The starting design is a 76-residue minibinder that rests mainly its third helix against a PemK-like, MazF-like toxin from a type II toxin-antitoxin system of Salimicrobium.

Target: MQVGHLYELLFPYEEKQGGSRRPVFILAVNTEQHNALGLKITHSGPTYNHPYRYRVQDWSHANLDEGSHIQYDRYKRYDNQTLRSRGVLSERDYREIARLFTRYHLL

Starting design: MEYSKYMKELNRNAERLSEVHKRSPDPEEAKRDVKRLMKKLLREQLGEEPPEGELDKIYEQFMDNMEIRYMLFGVQ

Predicted starting complex, target first:
């Protein structure tokens, strides 16, 4: 899996067992431990109770639909796999999502 | 948001906590030393500390944050 790319992956539900297969954005890869950090993509925009969703600006570039959002308050670690990329974020979208993720989780 | 305030204080001290973790090659000793510093920091800055079981969860999340920092920024 490659940094900045999108893959179809299982992403766990927040409040119940299981998950759904959906587009997942790879924010970072650990090349030594062979895993990656994934953020889910959804069409649900930010709400009062769930504000941590970034609207992809260059959605066509990334092979996404208009109104696609990345949820950045949650992440999943994936074992690195040989998968076909379904898209890649533009540089400006990647920079902004990385900034938002860092501010939420690391600062 | 009790968990969040603890994590913010620990993130603010990430370099110091990382240095303590690096001193001991024994993982159990490293964990014990890091948790000791975490308690000290939280008492000094917030006037409280979490119960021991919650501190273990906070430790695991902090160590995960450390790995994420390396993945994003490439810091040794």
């Amino acid at each position: 899996m490659q940094v900045g790319h999108l893959y179809e992956l299982l992403f766990p539900y927040e409040e119940k067992q299981g998950g759904s297969r959906r587009p997942v954005f790879i924010l970072a890869v650990n090349t030594e431990q062979h895993n990656a950090l994934g953020l889910k993509i959804t069409h649900s925009g930010p709400t009062y109770n769930h504000p941590y969703r970034y609207r992809v600006q260059d959605w066509s570039h990334a092979n996404l639909d208009e109104g696609s959002h990345i949820q950045y308050d949650r992440y999943k670690r994936y074992d690195n796999q040989t998968l076909r990329s379904r898209g890649v974020l533009s540089e400006r979208d990647y920079r902004e999502i990385a900034r938002l993720f860092t501010r939420y989780h690391l600062l | 948001m009790e968990y969040s305030k603890y994590m913010k204080e620990l993130n603010r001290n990430a370099e110091r906590l990382s240095e303590v973790h690096k001193r001991s090659p024994d993982p159990e000793e490293a964990k014990r030393d890091v948790k000791r510093l975490m308690k000290k920091l939280l008492r000094e800055q917030l006037g409280e500390e979490p119960p021991e079981g919650e501190l273990d969860k906070i430790y695991e999340q902090f160590m995960d944050n450390m790995e994420i920092r390396y993945m994003l920024f490439g810091v040794q």

On that helix, I68, M71, L72 and F73 cover a largely hydrophobic target surface that includes L27, A28, L37, F101, T102 and L106. The binder's D64 and E67 form salt bridges with target R77, while its Q61 and D64 hydrogen-bond to target Y75. Binder N65 and R69, with N11 from the first helix, hydrogen-bond to the target backbone at H105 and L106.

All structures and binding outcomes here are computed, and none has been tested by experiment. Each mutant is built on and compared with the template, the best design so far. Replacements are always in the binder.

## Mutant 1

Is I68F/F73K predicted to be a poorer binder than the template? Yes, a poorer one. F68 meets the same target residues as I68 did: L37, Y75, F101 and L106. K73 gives up the phenylalanine's contact with target T102, and binder V75 now reaches target Y94. The lost packing or the bulkier ring at 68 could be responsible.

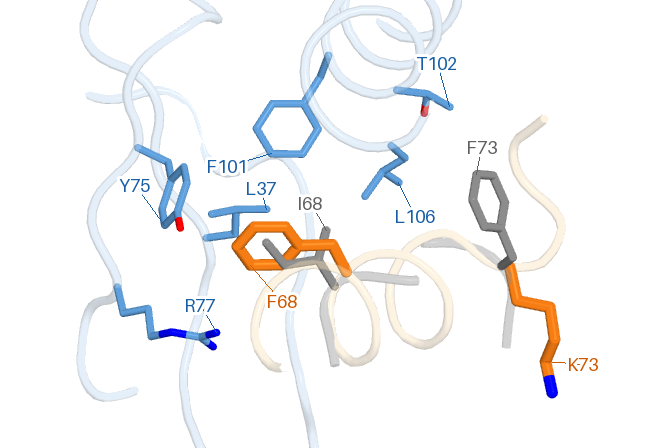
I68F/F73K near target L37, Y75, F101, T102 and L106, with old side chains gray, new ones orange and target residues blue. In every panel, a dashed line is a polar contact in that particular model; the text counts only contacts that most of the models share.

## Mutant 2

What is S4R/E67D likely to do to binding? Likely enhance it. S4, on the first helix, has no lasting contact, whereas the long arginine hydrogen-bonds to target Y52 and lies against Y104. D67 keeps the glutamate's links to target N30 and R77. The added reach at position 4 is a plausible cause, though it is not tested alone. This mutant becomes the template.

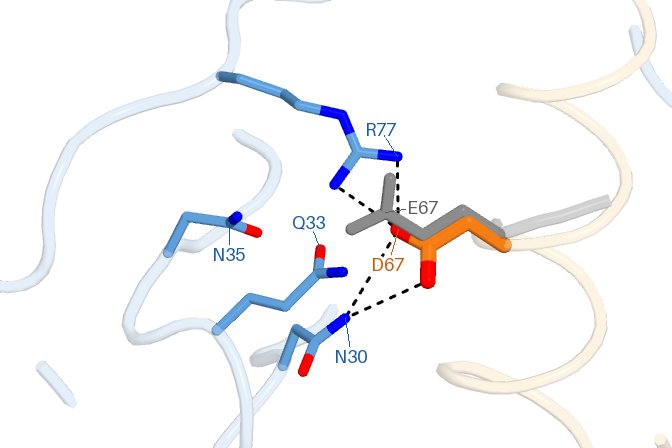
E67D with target N30, Q33, N35 and R77.

## Mutant 3

Does D67E/I68V hurt predicted binding? Yes, binding is expected to suffer. Both positions keep their partners, so the contacts offer no explanation. Valine may fill the space by target L37 and F101 less fully, or the shorter acid may fit better at 67.

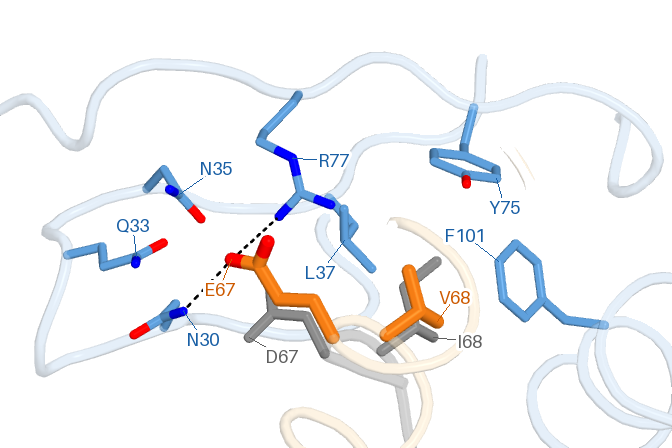
D67E/I68V with target N30, L37, Y75, R77 and F101.

## Mutant 4

Does K8N/N65Q gain or lose predicted affinity? It loses a great deal. Position 8 only grazes target L107 either way, and Q65 still bonds to the target's H105 backbone. However, binder N11 lets go of target H105 and L106, and binder Q61 loses its bond to target Y75. The longer amide may hold its neighbors away, although K8N could contribute.

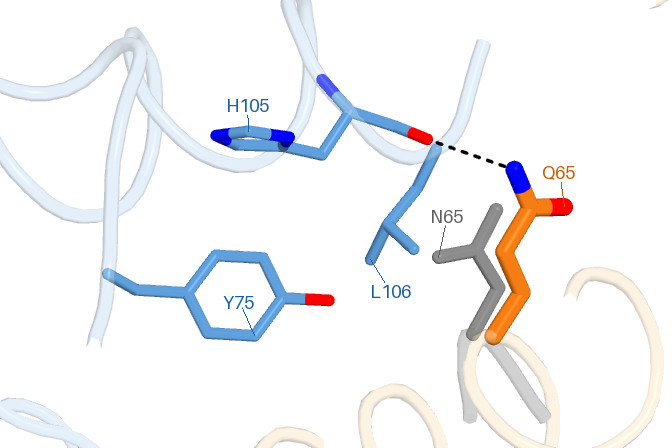
N65Q with target Y75, H105 and L106.

## Mutant 5

Is the interaction likely to be reinforced by K8D/L72S? No, likely undermined. D8, like the lysine, only brushes target L107. Position 72 trades packing against target L27 and F101 for a backbone-to-backbone hydrogen bond with V29. Binder F73 moves from target T102 to L27 and A28, and binder D67 loses both target N30 and R77. That broken polar anchor may account for the decline.

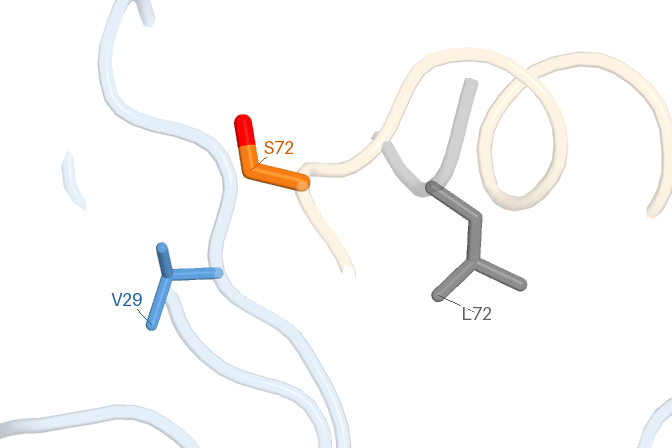
L72S with target V29, the old binder laid onto the new pose.

## Mutant 6

Is M38I/D64E expected to bind more poorly than the template? No, it is expected to bind better. Position 38, on the second helix, stays off the target. E64 keeps the hydrogen bond to target Y75 and the salt bridge to R77, and binder L72 adds contact with target A28. The longer acid may reach its partners more comfortably, or I38 may help the fold. Both replacements enter the template.

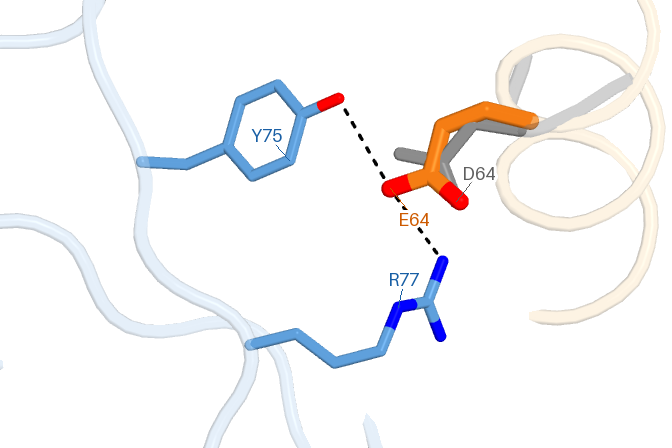
D64E with target Y75 and R77.

## Mutant 7

How is E64D/D67Y likely to affect binding? It likely diminishes it. D64 retains target Y75 and R77. Y67 hydrogen-bonds to target N30, Q33 and N35, but merely leans on R77, where the aspartate formed a salt bridge. The extra hydrogen bonds may not repay the lost charge pairing, though shortening residue 64 could also cost something.

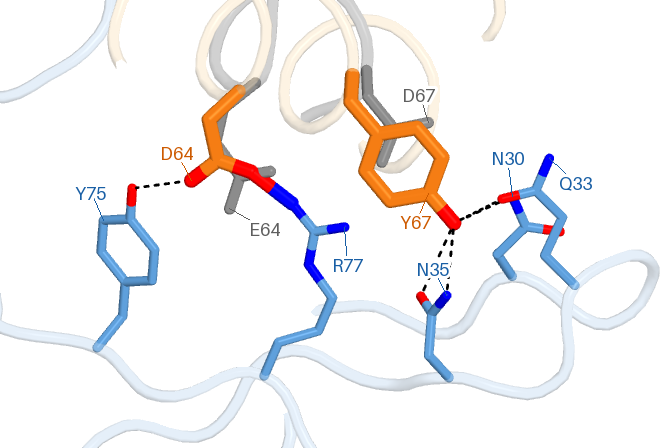
E64D/D67Y with target N30, Q33, N35, Y75 and R77.

## Mutant 8

Does E64Y/M71Q harm modelled binding? Yes, severely. Y64 bonds to target N35 and lies against Y75 and R77, without a salt bridge. Q71 exchanges methionine's broad packing over target A28, V29, N30 and L37 for a bond to the V29 backbone. The binder shifts, and its E60 pairs with target R77 while its D67 no longer does. Losing an acid and a hydrophobic anchor together probably unseats the helix.

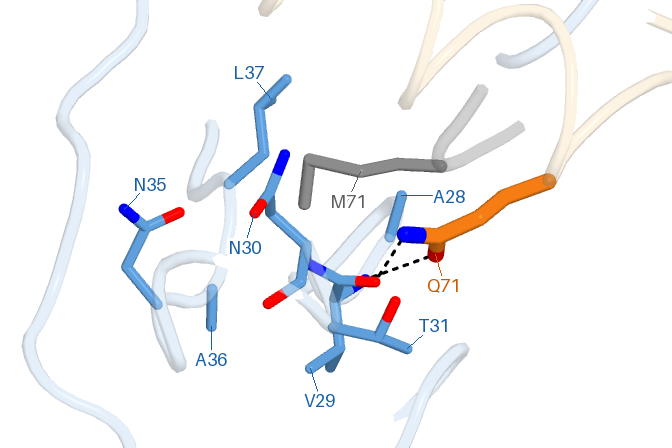
M71Q with target A28, V29, N30, A36 and L37.

## Mutant 9

Relative to the template, does predicted affinity rise or fall with E64R/D67M? It falls sharply. R64 hardly reaches target Y75, and M67 rests against target L37 and R77 without bonding to N30. Neither salt bridge survives, and a positive charge now sits near the target's arginine, which probably explains the large loss.

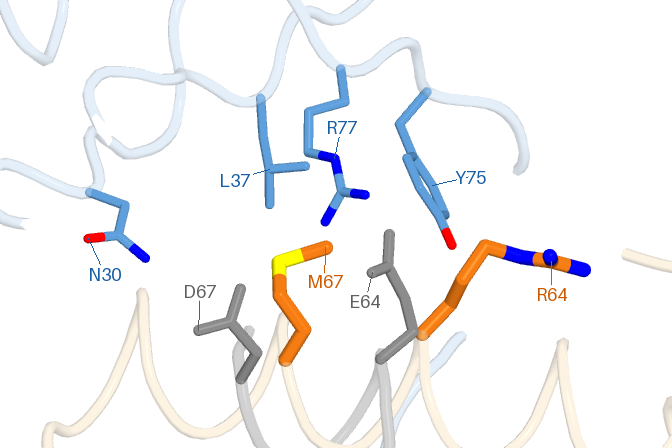
E64R/D67M with target N30, L37, Y75 and R77.

## Mutant 10

Is R4E/I38M likely to strengthen the interaction? No, it likely weakens it. E4 loses the arginine's hold on target Y52 and Y104, while position 38 remains out of contact. This fits a useful role for R4, although undoing M38I may share the blame.

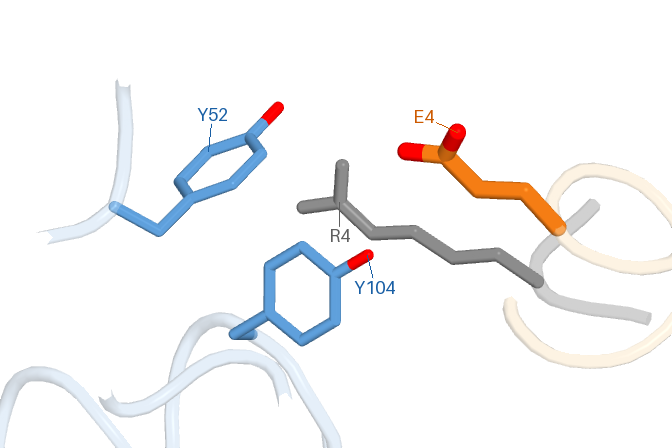
R4E with target Y52 and Y104.

## Mutant 11

Is R4K/D67Y a poorer binder in the prediction? Yes, it is poorer. K4 still lies against target Y104 but makes no bond to Y52. Y67 bonds to target N30 and N35, again at the expense of the R77 salt bridge. Both mutants carrying D67Y decline, which suggests that an acid suits this spot, although each has a second replacement.

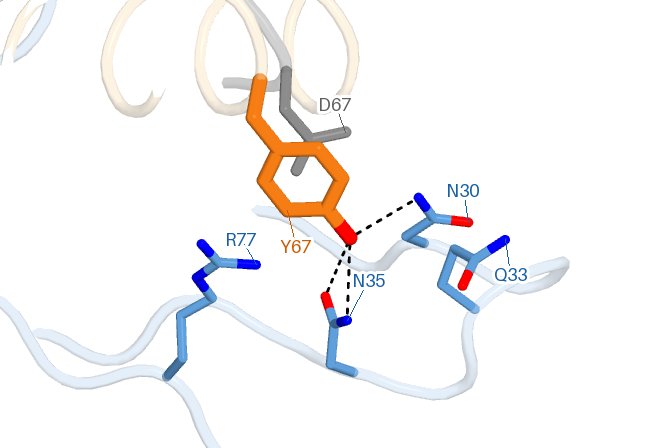
D67Y with target N30, Q33, N35 and R77.

## Mutant 12

What is Y70E/L72K likely to do to binding? Likely next to nothing. Y70 only skims target E32, and E70 has no stable partner. Like serine earlier, K72 swaps hydrophobic packing for a backbone bond with target V29, and binder F73 moves onto target L27 and A28. This time binder D67 loses target N30 but keeps R77. Leucine thus seems replaceable, perhaps when F73 fills in and the salt bridge holds.

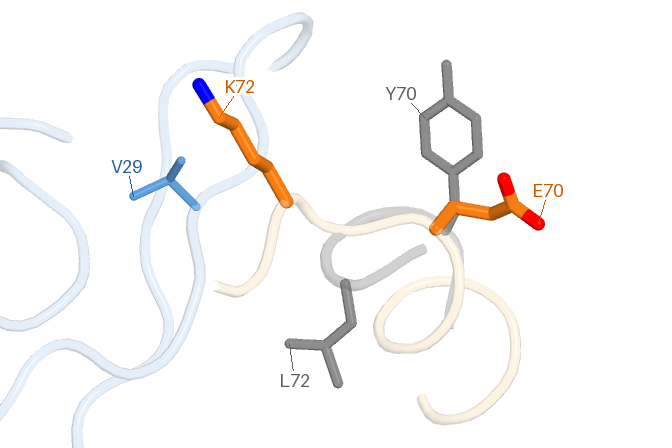
Y70E/L72K with target V29, the old binder laid onto the new pose.

## Mutant 13

Does E64Q/R69F hurt predicted binding? Yes, and by a wide margin. Q64 keeps the hydrogen bond to target Y75 but has no charge to pair with R77. F69 touches target L106 but cannot donate arginine's hydrogen bond to its backbone. Binder N11 also loses target H105, L106 and L107. Either replacement could drive the loss, since each removes a polar anchor.

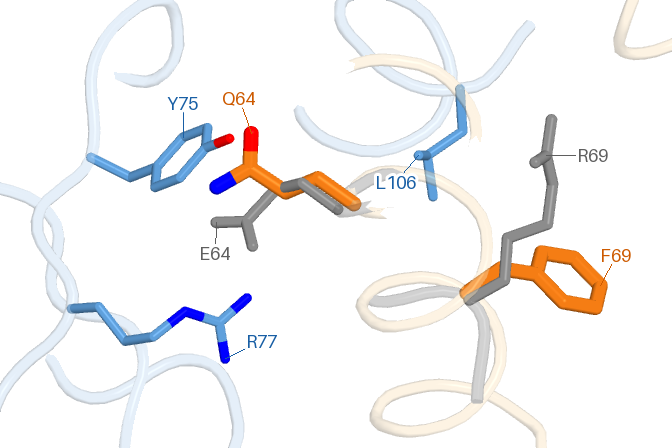
E64Q/R69F with target Y75, R77 and L106.

## Mutant 14

Is R4Y/R69D expected to gain or lose affinity? It is expected to lose heavily. The mutant cannot be placed reliably on the target, so its contacts are unknown. The template's R4 engages target Y52 and Y104, and its R69 bonds to the L106 backbone. Aspartate is short and cannot donate that bond, which may be part of the reason.

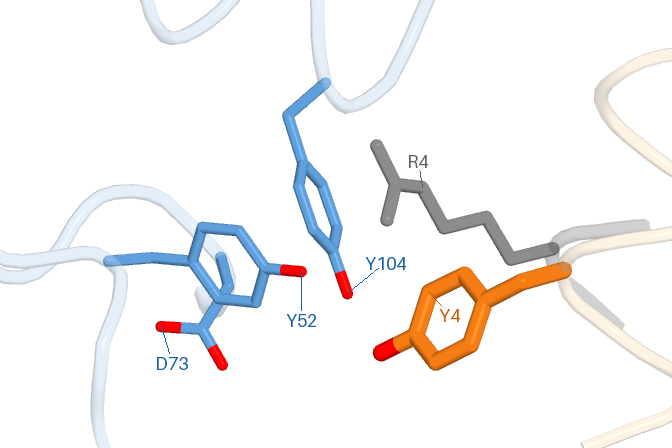
R4Y with target Y52, D73 and Y104, the mutant laid onto the earlier design's pose.

## Mutant 15

Is the interaction likely to be reinforced by Y3F/M63L? Yes, likely reinforced. Neither position, on the first and third helices respectively, holds the target before or after. Elsewhere, binder Y70 gains a hydrogen bond to target E32, and binder I68 loses contact with target F101. The contacts do not clearly explain the gain, which may come from packing within the binder. This mutant becomes the template.

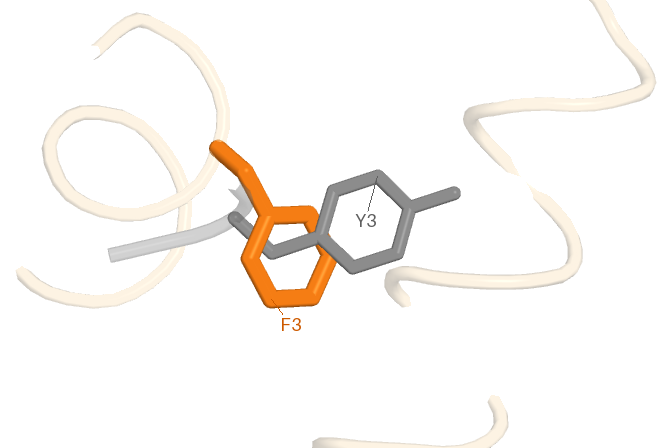
Y3F, with no target residue close enough to be drawn.

## Mutant 16

Is E15A/H21Y predicted to bind more poorly than the template? No, about equally well. Both positions lie on the first helix and make no persistent target contact in either form, consistent with the lack of effect. The template stays as it is.

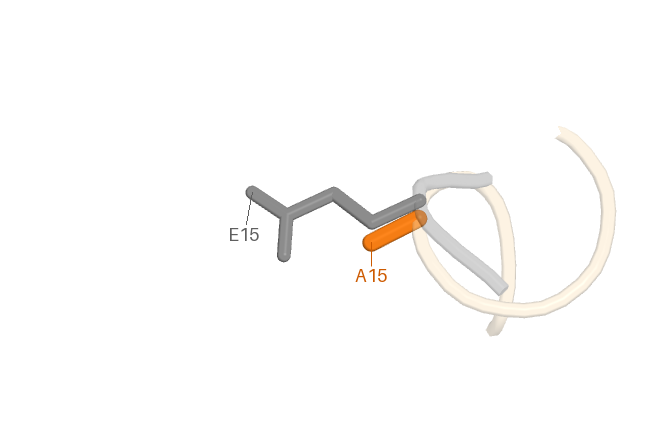
E15A, with no target residue close enough to be drawn.

## What this target wants

The best design is mutant 15, which carries Y3F/S4R/M38I/M63L/D64E/E67D. It has a confidently modelled interface and is predicted to bind far better than the starting design.

Final design: MEFRKYMKELNRNAERLSEVHKRSPDPEEAKRDVKRLIKKLLREQLGEEPPEGELDKIYEQFLENMDIRYMLFGVQ

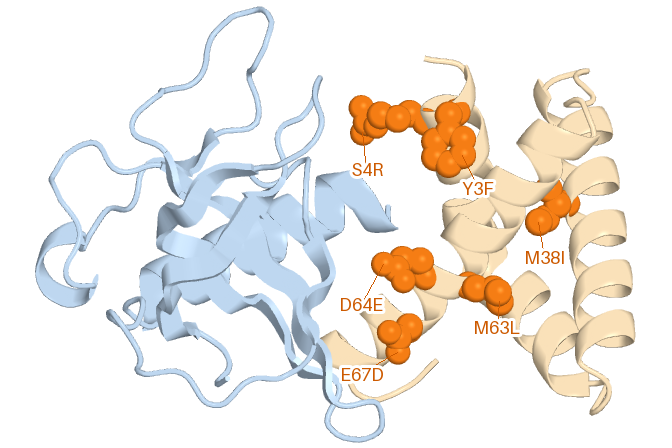
The final complex, with the target pale blue, the binder pale orange and side chains that differ from the start as orange spheres.

The predictions favor acids at binder positions 64 and 67, ideally E64 and D67, which pair with target R77 and hydrogen-bond to target Y75 and N30. They favor hydrophobic I68 and M71 over the target surface around L37. Binder L72 and F73 extend that cover to target L27, F101 and T102, although position 72 can accept lysine alongside Y70E.

They also favor hydrogen-bond donors facing the target's H105 and L106 backbone, supplied by binder N11, N65 and R69. Arginine is preferred at position 4, where it lies against target Y104, though its bond to Y52 is absent from the final model. Binder Q61 and Y70 add bonds to target Y75 and E32.

The changes to avoid, according to the predictions, are removing or reversing the charge at 64 or 67, resizing I68, lengthening N65, making 71 polar, and giving up either R4 or R69. Because every mutant pairs two replacements, these preferences at single positions remain inferences.